Nanobody variants against a bacterial DUF4180 domain-containing protein

The starting design is a nanobody (VHH) modelled against a mostly helical surface of a bacterial DUF4180 domain-containing protein. All structures and binding outcomes here are computed predictions, not measurements.

Target sequence: MTTETRHGIPVYACPAEGAPLRDGADALEVVGAALGAGAELVVLPVERLTGDFFRLRSGVAGEIAQKFVNYRLRLAVVGDIAGHLADSAPLRDFVRESNRGRQLWFLASPAELDERLRKTV

Starting binder: DVQLVESGGGLVQAGGSLRLSCAASGFSSGTIQMYWGRQAPGKGREWVSGILIINDFKAYASSVKGRFTISRDNAKNTLYLQMNNLKPEDTALYYCARAERRGGRSTNYWGQGTQVTVSS

A model of the two together, with the target as the first chain:
């Protein structure tokens, strides 16, 4: 189990290696590991997500995010999504709105996570 | 007070099976996962499998999926781990645990563990 405390928050860093999270059941396996590690926030590398996650009409993003909400785990998707953003105005709006909250973040790097956590205490 | 007491460990040859039991008493309403973890000598603790309480979902680490089956008997407050097709790398101290969530904070409680040793 891989956890570290960042600005007082126990964070589970989901490995970049592994099968992609395609649905809510896949998300629940990450939730289980994160809860077992004592985490309150999960870092999910973009590499673990499918194109369907970024195609909002698929419903995959909502399905996955809901599992983290149900178990009160914050989620940070970390990595380069510029290609997805360029192709979808709805995704740009969704990412912008999500980043204004505390529950789901889309961040370019782990350094940006530290910056966000420092600000939100 | 919640106590977690594991049993069922032992020595088994590769390819064999074991069934672990965890007697739990004093379950808390704040419990969100009952799970099995393991710790091999010289390694950190590894989450193996859990039952996520809200939706009774059985989750597994990729290293054990298809070989291990978690279950529970609510009448006996007992958690089980059926371990099949055991491999030497499954050798570890296996512990039963529960995760609690209270006010946004997560806390884990563990038993003392039961040793599983898989010989090649």
């Amino acid at each position: 189990m891989t956890t570290e405390t960042r600005h007082g928050i126990p964070v589970y860093a989901c490995p970049a290696e592994g099968a992609p999270l395609r649905d809510g059941a896949d998300a629940l396996e990450v939730v289980g590991a994160a809860l077992g590690a004592g985490a309150e926030l999960v870092v999910l590398p973009v590499e673990r997500l499918t194109g369907d996650f970024f195609r909002l009409r698929s419903g995959v993003a909502g399905e996955i995010a809901q599992k983290f909400v149900n178990y009160r785990l914050r989620l940070a998707v970390v990595g380069d999504i510029a290609g997805h953003l360029a192709d979808s105005a709805p995704l740009r709006d969704f990412v912008r709105e999500s980043n204004r909250g505390r529950q789901l973040w889309f961040l370019a790097s782990p350094a940006e996570l530290d910056e966000r956590l420092r600000k939100t205490v | 007070d919640v106590q977690l007491v594991e049993s069922g460990g032992g020595l088994v040859q590769a390819g064999g099976s074991l069934r672990l039991s965890c007697a739990a008493s004093g379950f808390s309403s704040g419990t969100i996962q009952m799970y099995w973890g393991r710790q091999a000598p010289g390694k950190g603790r590894e989450w193996v499998s859990g039952i996520l309480i809200i939706n009774d979902f059985k989750a597994y680490a990729s290293s054990v999926k298809g070989r291990f089956t978690i279950s529970r008997d609510n009448a006996k407050n007992t958690l089980y781990l059926q371990m099949n097709n055991l491999k030497p790398e499954d050798t570890a101290l296996y512990y039963c645990a529960r995760a609690e969530r209270r006010g946004g904070r997560s806390t884990n409680y563990w038993g003392q563990g039961t040793q599983v040793t898989v010989s090649s």

Numbering runs sequentially along each chain and follows no antibody scheme. In the binder's CDR1, I32 rests against target L35 and Y71, while Q33 and Y35 hydrogen-bond to the backbones of target G32 and G36, respectively. In CDR2, L52, I54 and N55 gather around target Y71, with F57 and A59 along the target's A25 to E29 stretch. Framework W47 covers target M1, G32 and A33, framework K65 forms a salt bridge with target E29, and R101 in CDR3 meets target R72.

Each variant is made from, and compared with, the best design so far, called the working design.

1. Problem: Binder F57, in CDR2, lies against target A25 and L28. What does F57A do? Solution: It is predicted to improve binding greatly and enters the working design. A57 only grazes L28, but binder A59 shifts from target E29 to L28. E29 loses its salt bridge with binder K65 while gaining contact with binder W47 and a hydrogen bond to the backbone of binder S62. Removing the ring may let the surfaces settle together better.

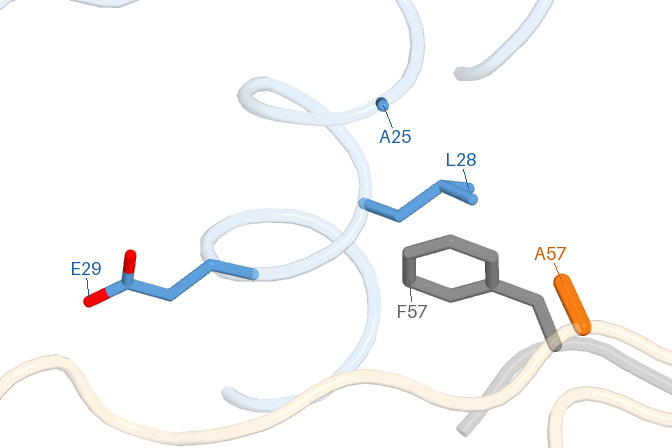
F57A beside target A25, L28 and E29, with the old side chain in gray, the new one in orange and target residues in blue. Here and below, any dashes link polar atoms that lie close in one sampled model; the description keeps to bonds found in a majority of the models.

2. Problem: Binder A59, in CDR2, now touches target L28. How does A59M fare? Solution: This edit is predicted to be very harmful, so A59 stays. The variant cannot be placed reliably on the target, leaving its contacts unknown. Methionine may be too long for the space beside the helix.

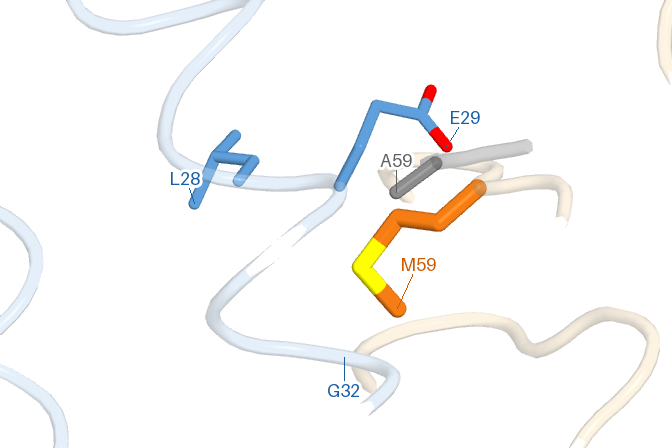
A59M near target L28, E29 and G32.

3. Problem: Binder A99, in CDR3, contacts target L35. What follows from A99T? Solution: It is predicted to be helpful and is carried forward. T99 still touches L35. Elsewhere, binder R105 gains a salt bridge with target E40, and binder S106 leaves target G38. Binder R101 loses a hydrogen bond to the backbone of target A39 and approaches the like charge of target R72. The branched threonine may reposition the loop, though these mixed changes identify no single cause.

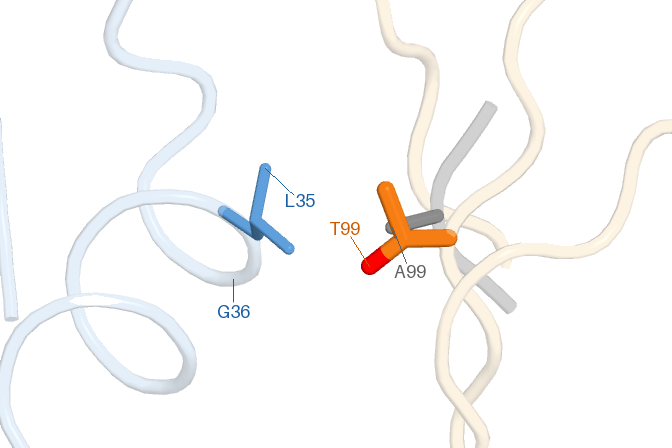
A99T next to target L35 and G36.

4. Problem: Binder L52, in CDR2, touches both target L28 and Y71. What happens with L52I? Solution: The edit is predicted to impair binding severely, and L52 is retained. I52 reaches only Y71, and the backbones of binder I54 and N55 lose their hydrogen bonds to that tyrosine. Binder R101 also draws away from the charge of target R72. Isoleucine branches closer to the backbone than leucine, which probably disturbs the fit of CDR2.

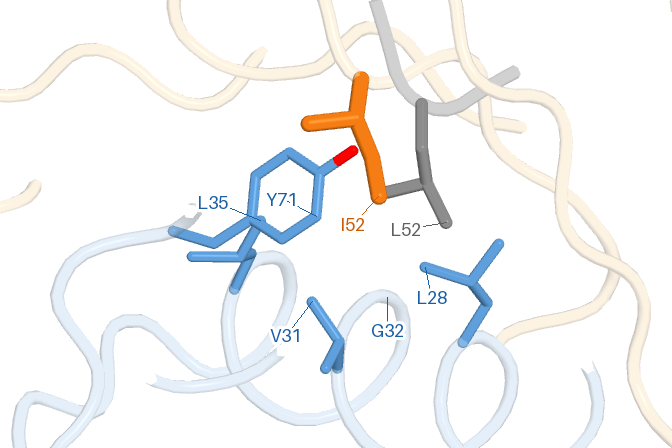
L52I among target L28, V31, G32, L35 and Y71.

5. Problem: Binder G104, in CDR3, has no persistent contact with the target. What is the effect of G104S? Solution: It is predicted to be harmless but brings no gain, so the working design keeps glycine. Serine finds no lasting partner either, which likely explains why the swap matters so little.

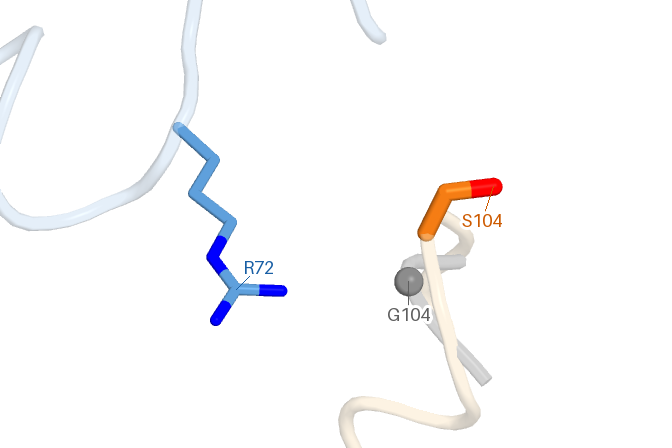
G104S shown with target R72.

6. Problem: Binder R101, in CDR3, hydrogen-bonds to the backbone of target Y71 and lies against target R72, another positive residue. How does R101H compare? Solution: Predicted binding is about the same, and R101 remains. Histidine still touches R72, without the hydrogen bond or the close like charge, and binder K65 regains its salt bridge with target E29. The gains and losses may cancel.

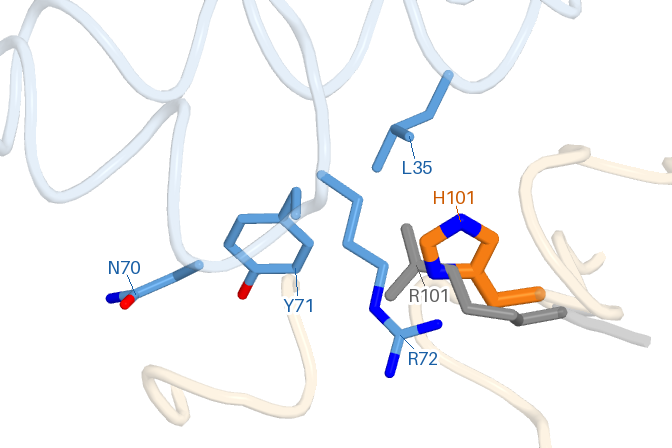
R101H with target L35, N70, Y71 and R72.

7. Problem: Binder Q33, in CDR1, sits against target G32 and hydrogen-bonds to its backbone. What does Q33L do? Solution: It is predicted to impair binding greatly and is set aside. No dependable bound arrangement emerges. A glycine leaves the helix backbone accessible to glutamine's amide, and leucine's inability to form that side-chain hydrogen bond is a plausible cause.

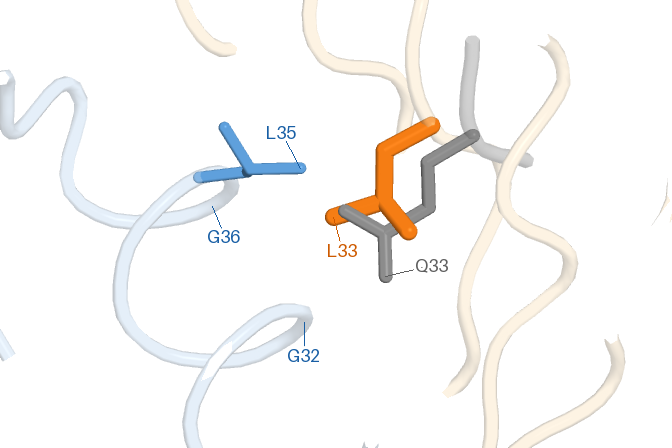
Q33L beside target G32, L35 and G36.

8. Problem: Binder R105, in CDR3, forms a salt bridge with target E40. What comes of R105K? Solution: The swap is predicted to be harmless, with no advantage, and R105 stays. Lysine keeps the positive charge but makes no steady contact with the target. The salt bridge therefore seems to contribute little, as is common for ion pairs exposed to water.

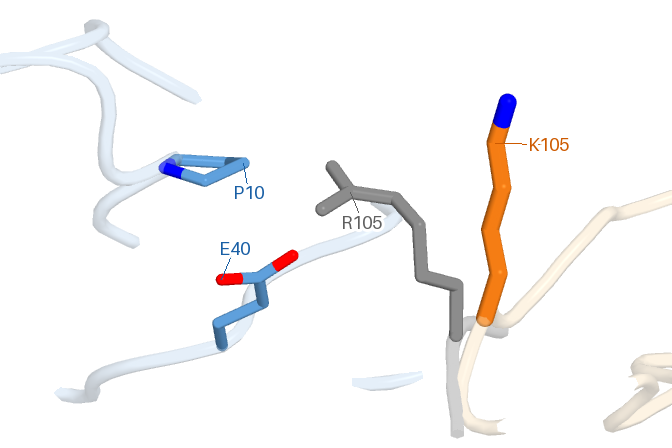
R105K with target P10 and E40.

9. Problem: Binder N55, in CDR2, rests on target Y71 and hydrogen-bonds to it through both backbone and side chain. How does N55M fare? Solution: It is predicted to be very harmful and is not kept. Methionine touches target K67, N70 and Y71 and preserves its backbone hydrogen bond. However, the side-chain bond disappears, as does the one from binder I54's backbone to Y71. Wider contact apparently cannot replace these polar interactions.

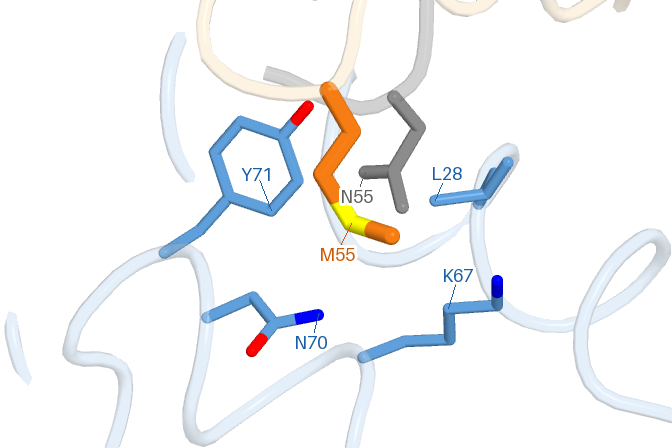
N55M among target L28, K67, N70 and Y71.

10. Problem: Binder T99, in CDR3, leans on target L35. What happens with T99P? Solution: Proline is predicted to impair binding sharply, so T99 remains. The variant's placement is too uncertain to assign contacts. Unlike alanine and threonine, proline lacks a backbone NH and tightly restricts backbone rotation, which could distort the base of CDR3.

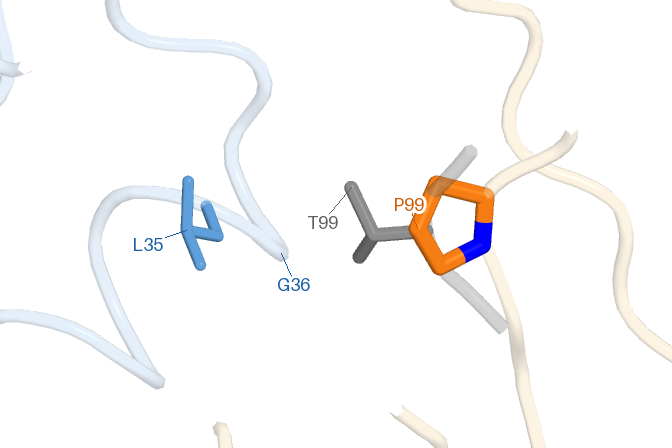
T99P near target L35 and G36, with the variant laid onto the earlier design's pose.

11. Problem: Binder I54, in CDR2, touches target Y71 and hydrogen-bonds to it through its own backbone. What is the effect of I54L? Solution: This edit is predicted to be harmless, though no better, and I54 stays. Leucine preserves both interactions, suggesting that either hydrophobic shape fits here.

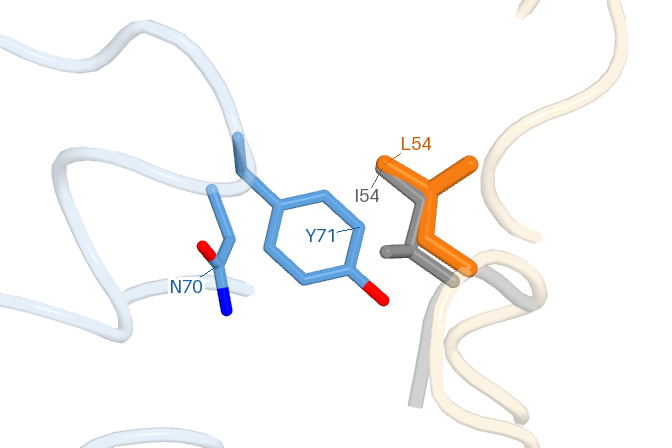
I54L next to target N70 and Y71.

12. Problem: Binder Q33, in CDR1, contacts target G32 and hydrogen-bonds to its backbone. How does Q33Y compare? Solution: Tyrosine is predicted to be highly harmful, and glutamine is retained. The modelling yields no trustworthy position for the binder. Tyrosine can form hydrogen bonds, but its ring is bulky and rigid. Together with Q33L, this suggests that the site needs both glutamine's polarity and its slender shape.

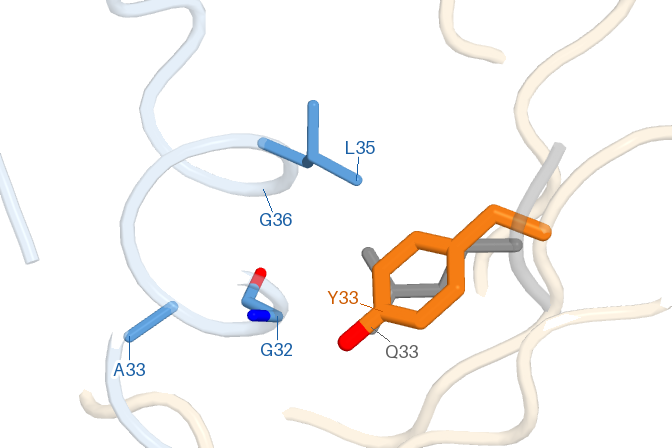
Q33Y near target G32, A33, L35 and G36, with the variant overlaid on the earlier design's pose.

13. Problem: Binder I54, in CDR2, meets target Y71 through packing and a backbone hydrogen bond. What follows from I54R? Solution: It is predicted to impair binding, so the working design is unchanged. The binder adopts a different pose, in which R54 forms a salt bridge with target E29 and touches target G32 and A33. The new ion pair apparently does not make up for leaving Y71, whose ring suits isoleucine or leucine.

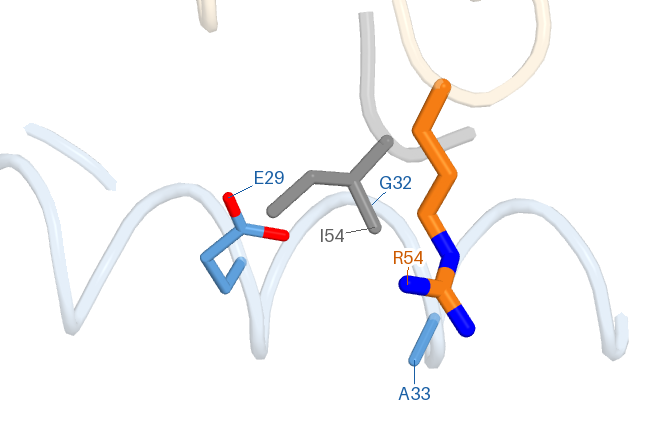
I54R with target E29, G32 and A33, the old binder laid onto the new pose.

14. Problem: Binder N55, in CDR2, lies against target Y71, with backbone and side-chain hydrogen bonds to it. What does N55D do? Solution: It is predicted to improve binding and joins the working design. Aspartate keeps those interactions, touches target L28 and K67, and forms a salt bridge with K67. Target E29 trades its hydrogen bonds with binder S62 for a salt bridge with binder K65. The likely advantage is a complementary charge in nearly the same shape as asparagine.

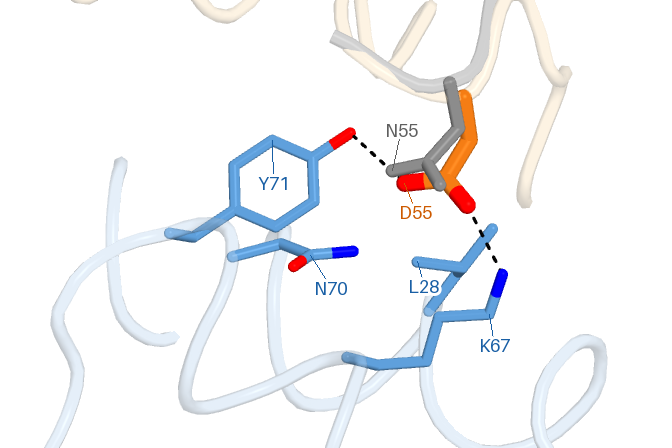
N55D among target L28, K67, N70 and Y71.

15. Problem: Binder R101, in CDR3, touches target R72, with their positive charges close together. What comes of R101L? Solution: Leucine is predicted to be harmless without helping, so R101 stays. L101 keeps the contact with R72 and removes the like-charge pairing. Since arginine, histidine and leucine fare alike, charge at this position seems unimportant.

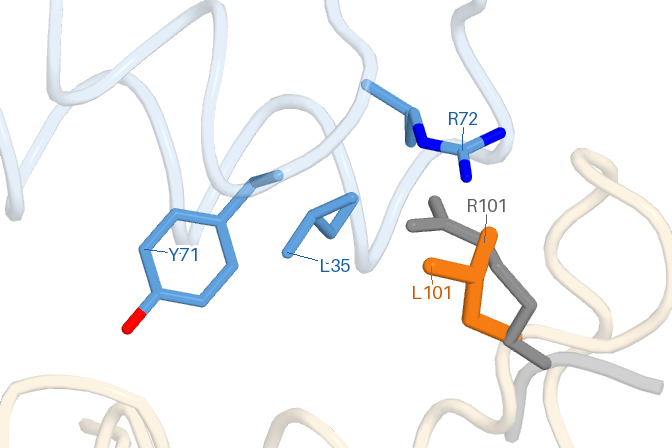
R101L beside target L35, Y71 and R72.

16. Problem: Binder D55, in CDR2, contacts target L28, forms a salt bridge with target K67 and hydrogen-bonds to target Y71. How does D55G fare? Solution: The edit is predicted to be harmful, and D55 is kept. Glycine retains only the backbone hydrogen bond to Y71. Binder L52 gains its own backbone bond to Y71, while target E29 switches from binder K65 back to binder S62. These adjustments probably cannot offset the loss of aspartate's charge and packing.

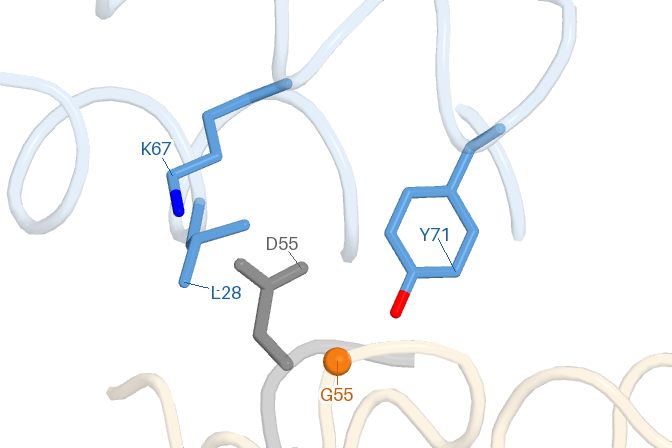
D55G near target L28, K67 and Y71.

The best design overall carries F57A, A99T and N55D, and is predicted to bind far better than the start, with a confidently modelled interface.

Final binder: DVQLVESGGGLVQAGGSLRLSCAASGFSSGTIQMYWGRQAPGKGREWVSGILIIDDAKAYASSVKGRFTISRDNAKNTLYLQMNNLKPEDTALYYCARTERRGGRSTNYWGQGTQVTVSS

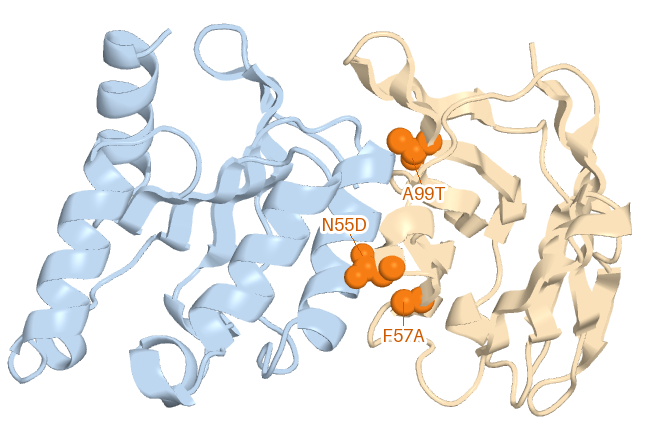
The whole final complex, with the target in pale blue, the binder in pale orange and side chains that differ from the start as orange spheres.

Against this target, the predictions favor a CDR2 fitted closely around target Y71. That means leucine at binder position 52, isoleucine or leucine at 54, and aspartate at 55, where it can also pair with target K67. At target G32 they favor binder Q33 and its hydrogen bond to the helix backbone. Binder I32, Y35, W47 and N108 also line that helix in the model, although no variant tests them.

The predictions also prefer small alanines at binder positions 57 and 59, near target L28, and threonine at 99. Binder positions 101, 104 and 105 tolerate the substitutions tried. The binder choices they disfavor are bulk at 57 or 59, leucine or tyrosine at 33, isoleucine at 52, arginine at 54, methionine or glycine at 55, and proline at 99.